Q: The target is peptidoglycan-recognition protein 3-like isoform X1 from Macrosteles quadrilineatus, possibly just one domain of it: MFRRNNVNEDTSEEFAIIPRFEWSGTKIELYETKDLPIRPATIVYAASTHTGPCFDPLFCEGTLRFLQHKHFSRFPTDIRFNFMIGGDGRVYEGRGWMTPPRLAAFAVADAMRSILIGFVGMYKEDQLPDEMCSAANKLIEYGKRNNYIEQNCLYKSITDFTDKVGTPNPAEAKFVF

The starting design is a 66-residue minibinder: MKEKVLEILLKRHPDIKAENVKIEEMIDEDYEGGLLTYLVTLSNDPNTKYQFYKVEGKWYVEIVRQ

Modelled complex:
């Protein structure tokens, strides 16, 4: 009697970042200079996008195109976030790992050591849906495994990102990951 | 500093001709105290923009192609 070697690959779903070309209606290419940002990043920032939430891929992609256009019209560059997380539970590539985020309210040097995650919608930190928290934790763990994020990074939130220069509170870690 | 931006641009992108380059100073007011940046556009490639800025003595460039 032989026992089958049944590797039960259970509920663990393969982690995937939705590439930029799937949502961006324009062909925006970002690449680093020879003077790279500091990686692994020592800070992970979290912010709401201050848009309506999105709950399916088509609507989320449309919201991301709107955000990209809005950010470009303010200053001719790209969407501000390194990554965006929709209420559909998907992680979308923004500026990626090797491009600094655009962090309103503080010196550009802080941006050089940071990853900014945008949550599509208007959330207080204790109101983030479980699926979006799970996606963020998977993204952060992926970043730590691949030396994009330092193991002992700081977590910070930005409370007023969209319409004016906000000041991050460096002592607050509002999104628990 | 426009001269330094042009020097960096042409060294990194030797196919660019200086005669096609326009450099505009801009202030990115999204950063505390305003960040001086240099927007570079090319007369022969209107869909490409370069954003140059300097941090702690080092130059950084973001290239946006629409």
């Amino acid at each position: 009697m032989f026992r089958r070697n049944n590797v039960n690959e259970d509920t663990s779903e393969e982690f995937a970042i939705i590439p930029r070309f799937e949502w961006s209606g324009t062909k925006i290419e970002l690449y680093e200079t020879k003077d790279l940002p500091i990686r692994p990043a020592t800070i992970v920032y979290a912010a709401s996008t201050h848009t309506g939430p999105c709950f399916d891929p088509l609507f989320c992609e449309g919201t991301l195109r709107f955000l990209q256009h809005k950010h470009f019209s303010r200053f001719p560059t790209d969407i501000r976030f390194n990554f965006m997380i929709g209420g559909d539970g998907r992680v979308y590539e923004g500026r990626g790992w090797m491009t600094p985020p655009r962090l309103a309210a503080f010196a550009v040097a802080d941006a050089m050591r940071s990853i900014l995650i945008g949550f599509v919608g208007m959330y207080k930190e204790d109101q983030l849906p479980d699926e979006m928290c799970s996606a963020a934790n998977k993204l952060i763990e992926y970043g730590k495994r691949n030396n994009y994020i330092e193991q002992n990074c700081l977590y910070k939130s930005i409370t007023d990102f969209t319409d004016k220069v906000g000041t991050p509170n460096p002592a607050e870690a509002k999104f628990v990951f | 500093m426009k001269e330094k931006v042009l020097e960096i641009l042409l060294k990194r992108h030797p196919d660019i001709k200086a005669e096609n380059v326009k450099i505009e100073e801009m202030i990115d007011e999204d950063y505390e105290g305003g960040l001086l940046t240099y927007l570079v556009t090319l007369s022969n490639d209107p869909n490409t923009k370069y954003q140059f800025y300097k941090v702690e003595g080092k130059w950084y460039v973001e290239i946006v192609r629409q």

Where do they meet?

A: The binder's strands and a loop cover target F72, F75, V108 and M112, with target R95 and R102 offering charged partners. All structures and binding changes here come from computation, not observation. Each trial is compared with the template, the best design so far.

Q: The first trial edits the binder with M1E and Q51L. M1 has no steady target contact, while Q51, on strand 3, rests against target F75. What happens?

A: The pair ranks higher and becomes the template. L51 touches target F75 and T77, and E1 makes no lasting contact, although binder K49, I63 and R65 lose contacts. Leucine probably suits the aromatic surface better than a polar amide, but neither edit is tested alone.

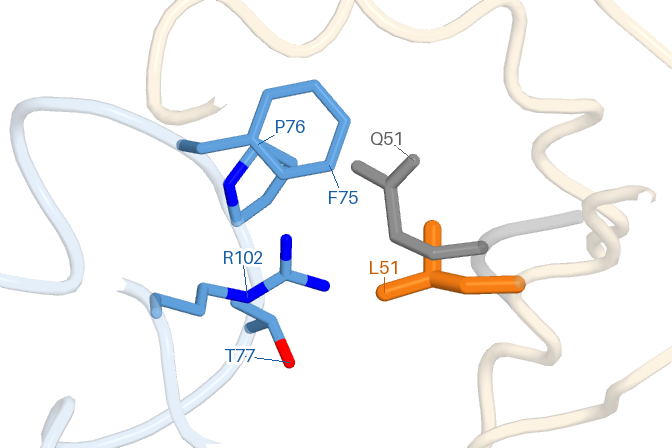
Q51L near target F75 and T77, with the old side chain gray, the new one orange and target residues blue. These views use one predicted model apiece and draw its polar contacts as dashes; some don't hold up in repeat predictions, and the text doesn't count them.

Q: What about Y60R, on strand 4? The tyrosine lies against target L36 and M112.

A: Predicted binding is essentially unchanged, so the template stays. Arginine keeps those contacts, reaches target L30, forms a salt bridge with target E32 and hydrogen-bonds to the target's M98 backbone. The cost of shedding water may offset these polar gains.

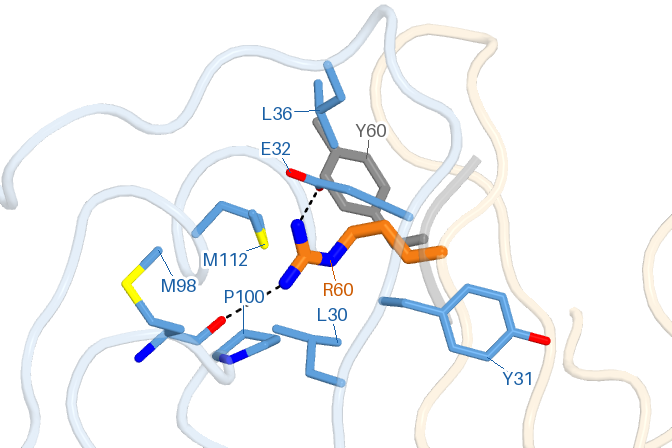
Y60R among target E32, L36, M98 and M112.

Q: Next come T37I and I63M. Binder T37, on strand 2, touches target F75, and I63, on strand 4, touches target E32.

A: The design ranks far lower. No reliable binding arrangement emerges, so contacts cannot show which edit is responsible.

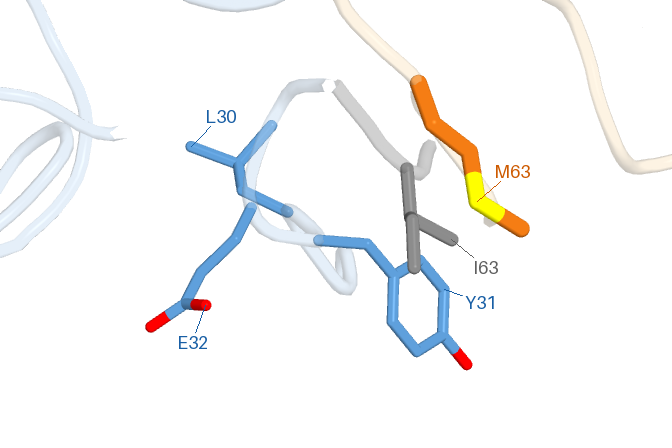
I63M beside target L30, Y31 and E32.

Q: Binder E62, on strand 4, hydrogen-bonds to target T77 and forms a salt bridge with target R95. How does E62Y fare?

A: It is predicted to be harmful. Tyrosine lies against target T77 and T99 and hydrogen-bonds to R95, but a neutral side chain probably cannot replace the charge pairing.

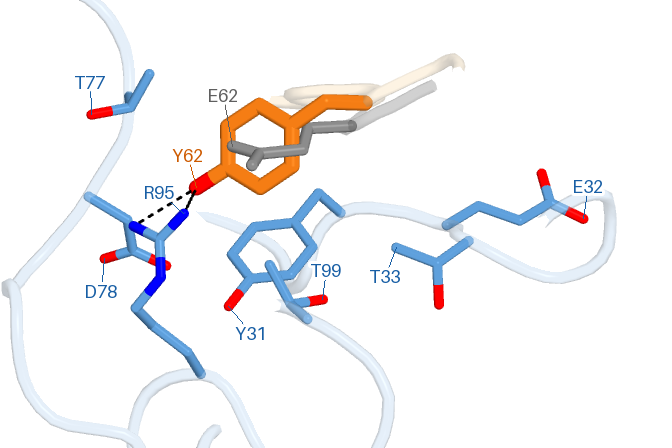
E62Y with target T77, R95 and T99.

Q: And L51Y with E62L? Binder L51 touches target F75 and T77, while E62 engages target T77 and R95.

A: This ranks lower, and its placement on the target is uncertain. Leucine can form neither of glutamate's polar bonds, a plausible cause, though the larger residue at 51 may contribute.

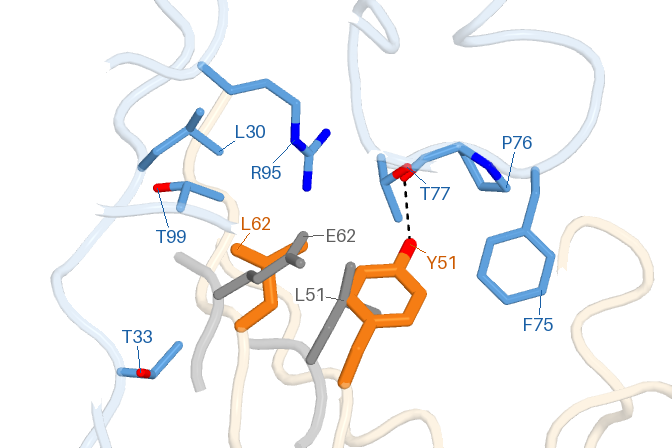
E62L and L51Y near target F75, T77 and R95.

Q: Now R12N, T37I and E62M. Binder R12, in helix 1, pairs with target E32 and touches target K34. T37 meets target F75, and E62 bonds with target T77 and R95.

A: Predicted binding is greatly reduced, with no dependable model of the complex. Removing charged partners may matter, but T37I also featured in the earlier large drop, so the cause is unresolved.

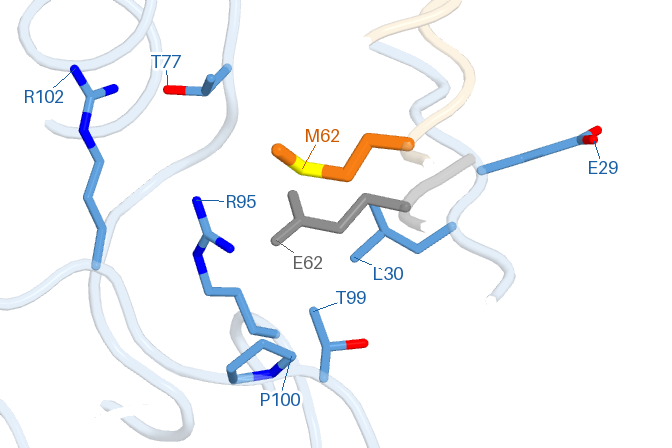
E62M near target T77, R95 and T99.

Q: What does T37V do on its own, at that contact with target F75?

A: It is predicted to be harmless, but brings no gain and is not kept. Valine has nearly threonine's shape and still touches F75, suggesting that the hydroxyl is dispensable.

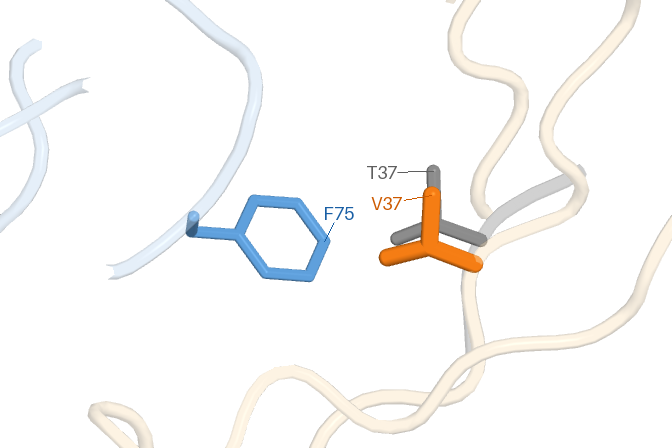
T37V beside target F75.

Q: Binder E32 sits in a loop, its backbone hydrogen-bonded to that of target F106. What follows from E32L?

A: Predicted binding is improved, and L32 joins the template. It keeps that bond, adds another to the target's A104 backbone and nestles against F106. Binder D30 also gains a backbone bond with target L103. A nonpolar side chain beside the ring probably helps seat the loop.

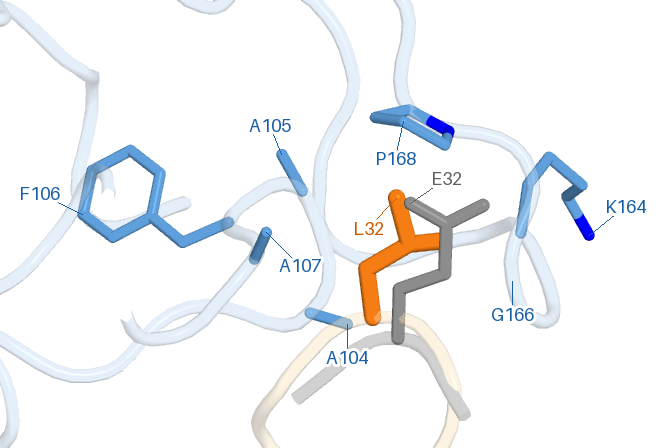
E32L alongside target A104, A105 and F106.

Q: In this template, binder E62 touches target Y31 as well as bonding with target T77 and R95. What about E62N?

A: That ranks lower. Asparagine only grazes target Y31, E32 and R95, apparently lacking the reach and charge to hold glutamate's partners.

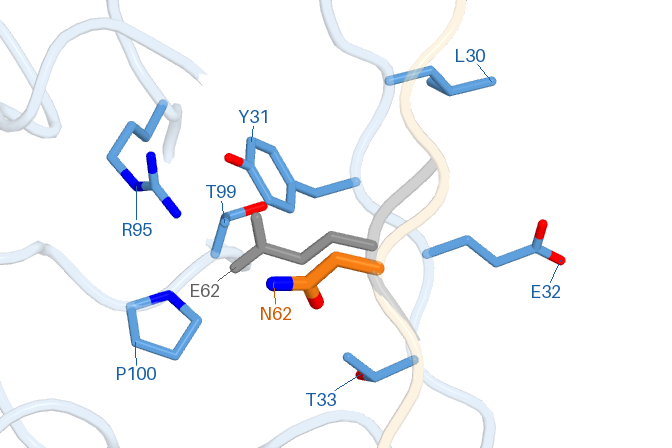
E62N near target Y31, E32 and R95.

Q: E62D keeps the charge at the same spot, by target Y31, T77 and R95. How does it compare?

A: It is predicted to be very harmful, and the binder finds no convincing position. Charge alone seems insufficient, so glutamate's extra length probably matters. The contacts do not explain why aspartate fares worse than asparagine.

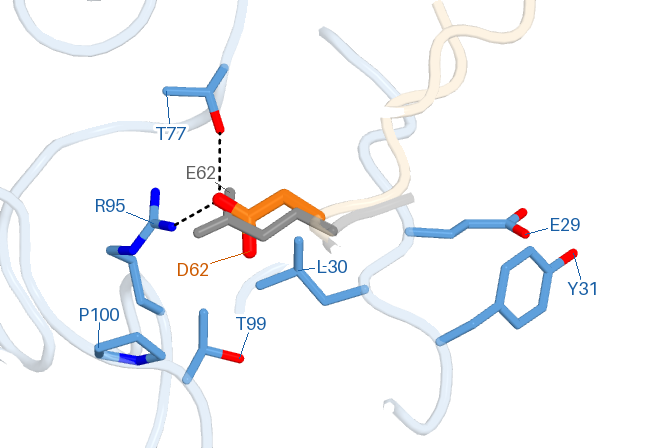
E62D near target Y31, T77 and R95.

Q: Consider the loop edits Y31W, L32K and E56V. Binder Y31 hydrogen-bonds to the target's P101 backbone and touches target R102, V108 and A111. L32 lies on target F106, with backbone bonds to it and A104. E56 brushes target A109.

A: Together they reduce predicted binding. W31 keeps the packing but loses the P101 bond, K32 stays on F106 but loses the A104 bond, and V56 has no steady partner. Binder D30 also loses its salt bridge with target R102. A looser grip by this loop is plausible, though no edit is isolated.

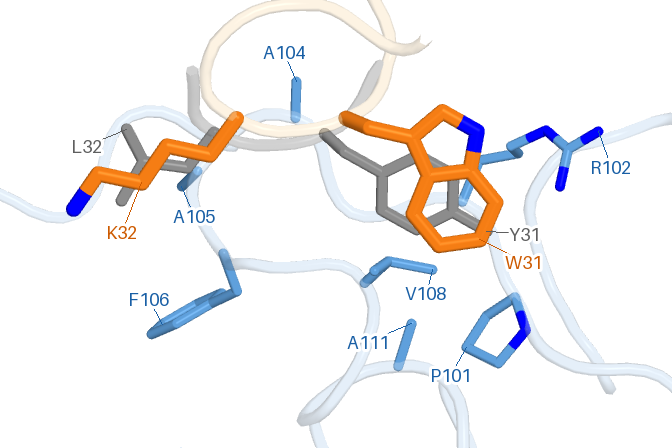
Y31W and L32K with target P101, R102, F106 and V108.

Q: What of W59Y with E62R? Binder W59, on strand 4, skims target T33 and D35, and E62 meets target Y31, T77 and R95.

A: The variant ranks far lower and has no trustworthy pose. A positive charge facing R95 is the likely problem, although W59Y may add to it.

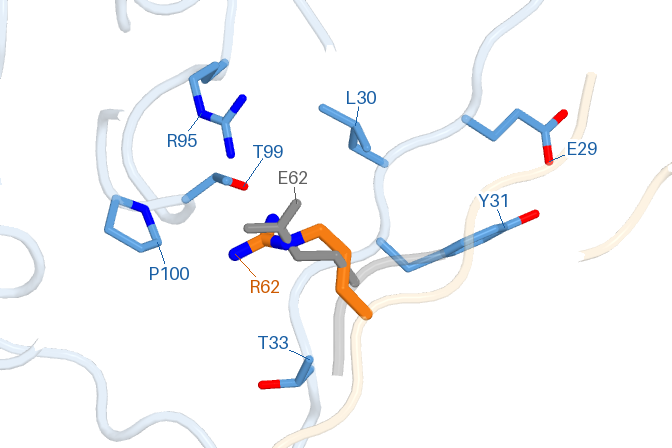
E62R near target Y31, R95 and T99.

Q: Binder K49, on strand 3, has no steady target contact in this template. What does K49H do?

A: It is predicted to be helpful and is carried forward. Histidine settles against target F72 and P76 and hydrogen-bonds to the P76 backbone. A compact ring with a hydrogen-bond donor seems to fit here better than flexible lysine.

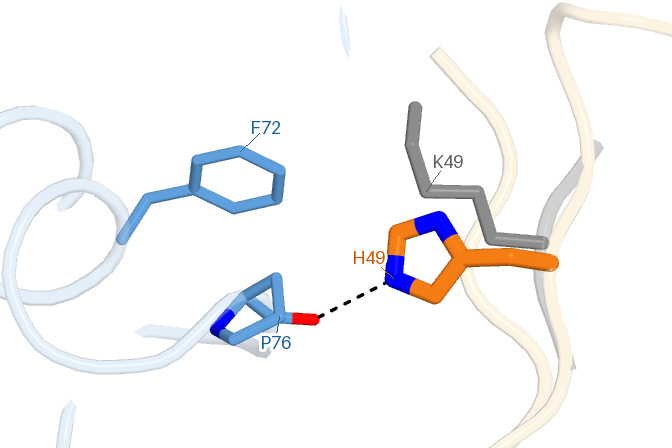
K49H beside target F72 and P76.

Q: Then A18K, D28W and V61T. Binder A18, in a loop, has no steady contact. D28, on strand 1, touches target F75 and forms a salt bridge with target R102. V61, on strand 4, grazes target E32.

A: The combination ranks higher, and all three enter the template. W28 gives up the salt bridge but spreads across target F75, T77 and R102. K18 has no lasting partner, and T61 only brushes target E32 and T33. Tryptophan's broad ring, well suited to aromatic and arginine neighbors, is the likeliest contributor, though it is not tested alone.

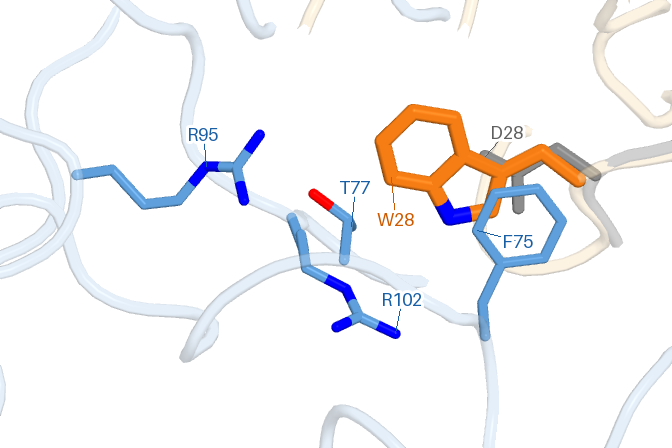
D28W among target F75, T77 and R102.

Q: How about W28D, D30E and Y60R? Binder W28 covers target F75, T77 and R102. D30, in the loop, pairs with target R102 and bonds to the A105 backbone. Y60 touches target D35 and M112.

A: Predicted binding is reduced. D28 regains the R102 salt bridge but leaves T77. E30 shifts its salt bridging to target R74 and R80 and its backbone bond to A104, while R60 again pairs with target E32. Since Y60R was neutral on an earlier template, suspicion falls on losing the ring or lengthening residue 30. The added salt bridges do not appear to compensate.

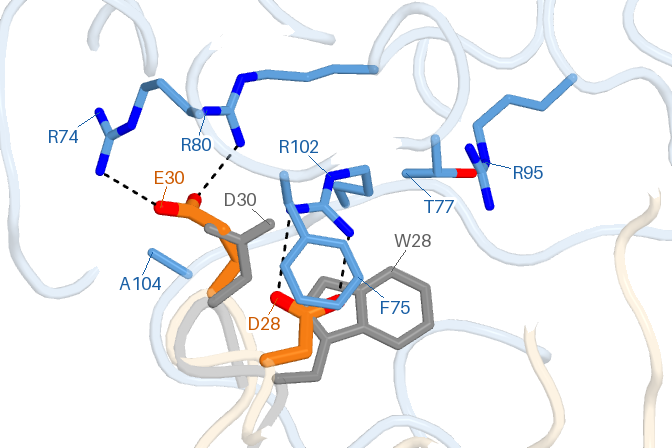
D30E and W28D with target R74, F75, R80 and R102.

Q: Take L35M, V55F and W59N. Binder L35, on strand 2, touches target V108. V55, on strand 3, touches target V108, A109 and M112, and W59 skims target D35.

A: These are predicted to be strongly harmful, leaving the binder's placement unresolved. Phenylalanine may crowd the target helix, but the other edits could also be responsible.

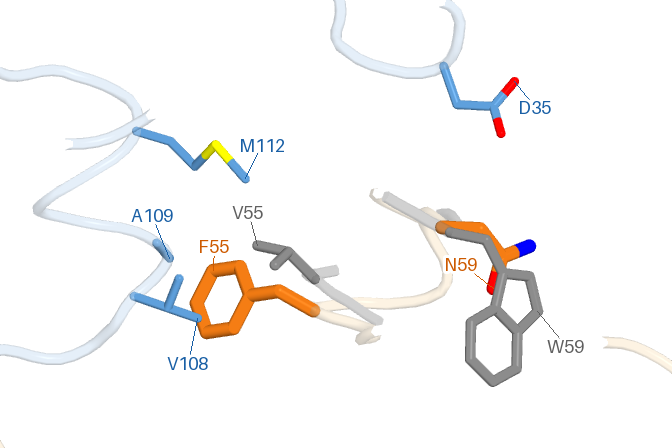
V55F and W59N, overlaid on the template's pose, near target D35, V108, A109 and M112.

Q: And L35I with V55A, where binder L35 meets target V108 and V55 meets target V108, A109 and M112?

A: The pair ranks much lower. I35 hardly reaches V108, and A55 retains only V108. Farther away, binder W28, D30 and Y31 lose their contacts with target T77, R102 and P101, respectively. Poorer filling of this hydrophobic patch may shift the whole interface.

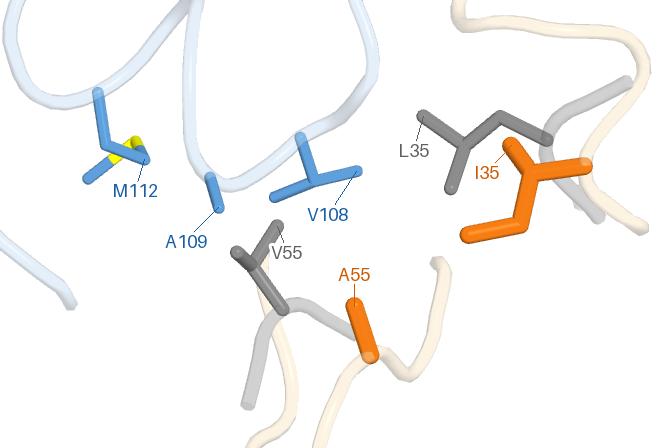
V55A and L35I beside target V108, A109 and M112.

Q: Which design is best overall?

A: The template carrying M1E, A18K, D28W, E32L, K49H, Q51L and V61T. It ranks far higher than the start, and its interface is confidently predicted.

Its sequence is: EKEKVLEILLKRHPDIKKENVKIEEMIWEDYLGGLLTYLVTLSNDPNTHYLFYKVEGKWYTEIVRQ

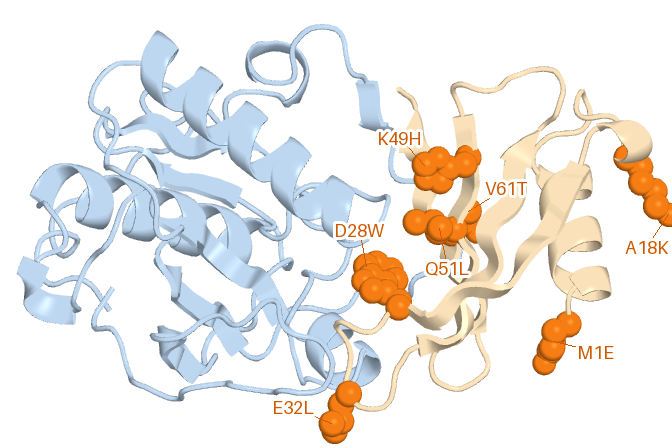
The final complex, with the target pale blue, the binder pale orange and side chains that differ from the start as orange spheres.

Q: What does this target want from a binder?

A: The predictions favor nonpolar and ring-shaped side chains around the target's exposed aromatics: binder L32 on F106, H49 on F72 and P76, and probably W28 and L51 around F75 and T77. Binder L35 and V55 appear to supply the shapes needed at target V108, with V55 also reaching A109 and M112.

They also favor precisely placed polar groups. The clearest is binder E62, facing target R95 and T77, since every design replacing it ranks lower. With less certainty, they support binder D30 paired with target R102 and binder Y31 bonded to the target's P101 backbone.

Binder position 37 tolerates valine and position 60 arginine, without predicted gain. The predictions argue against shortening or neutralizing binder E62, reshaping L35 and V55 together, or assuming that more salt bridges make a better design.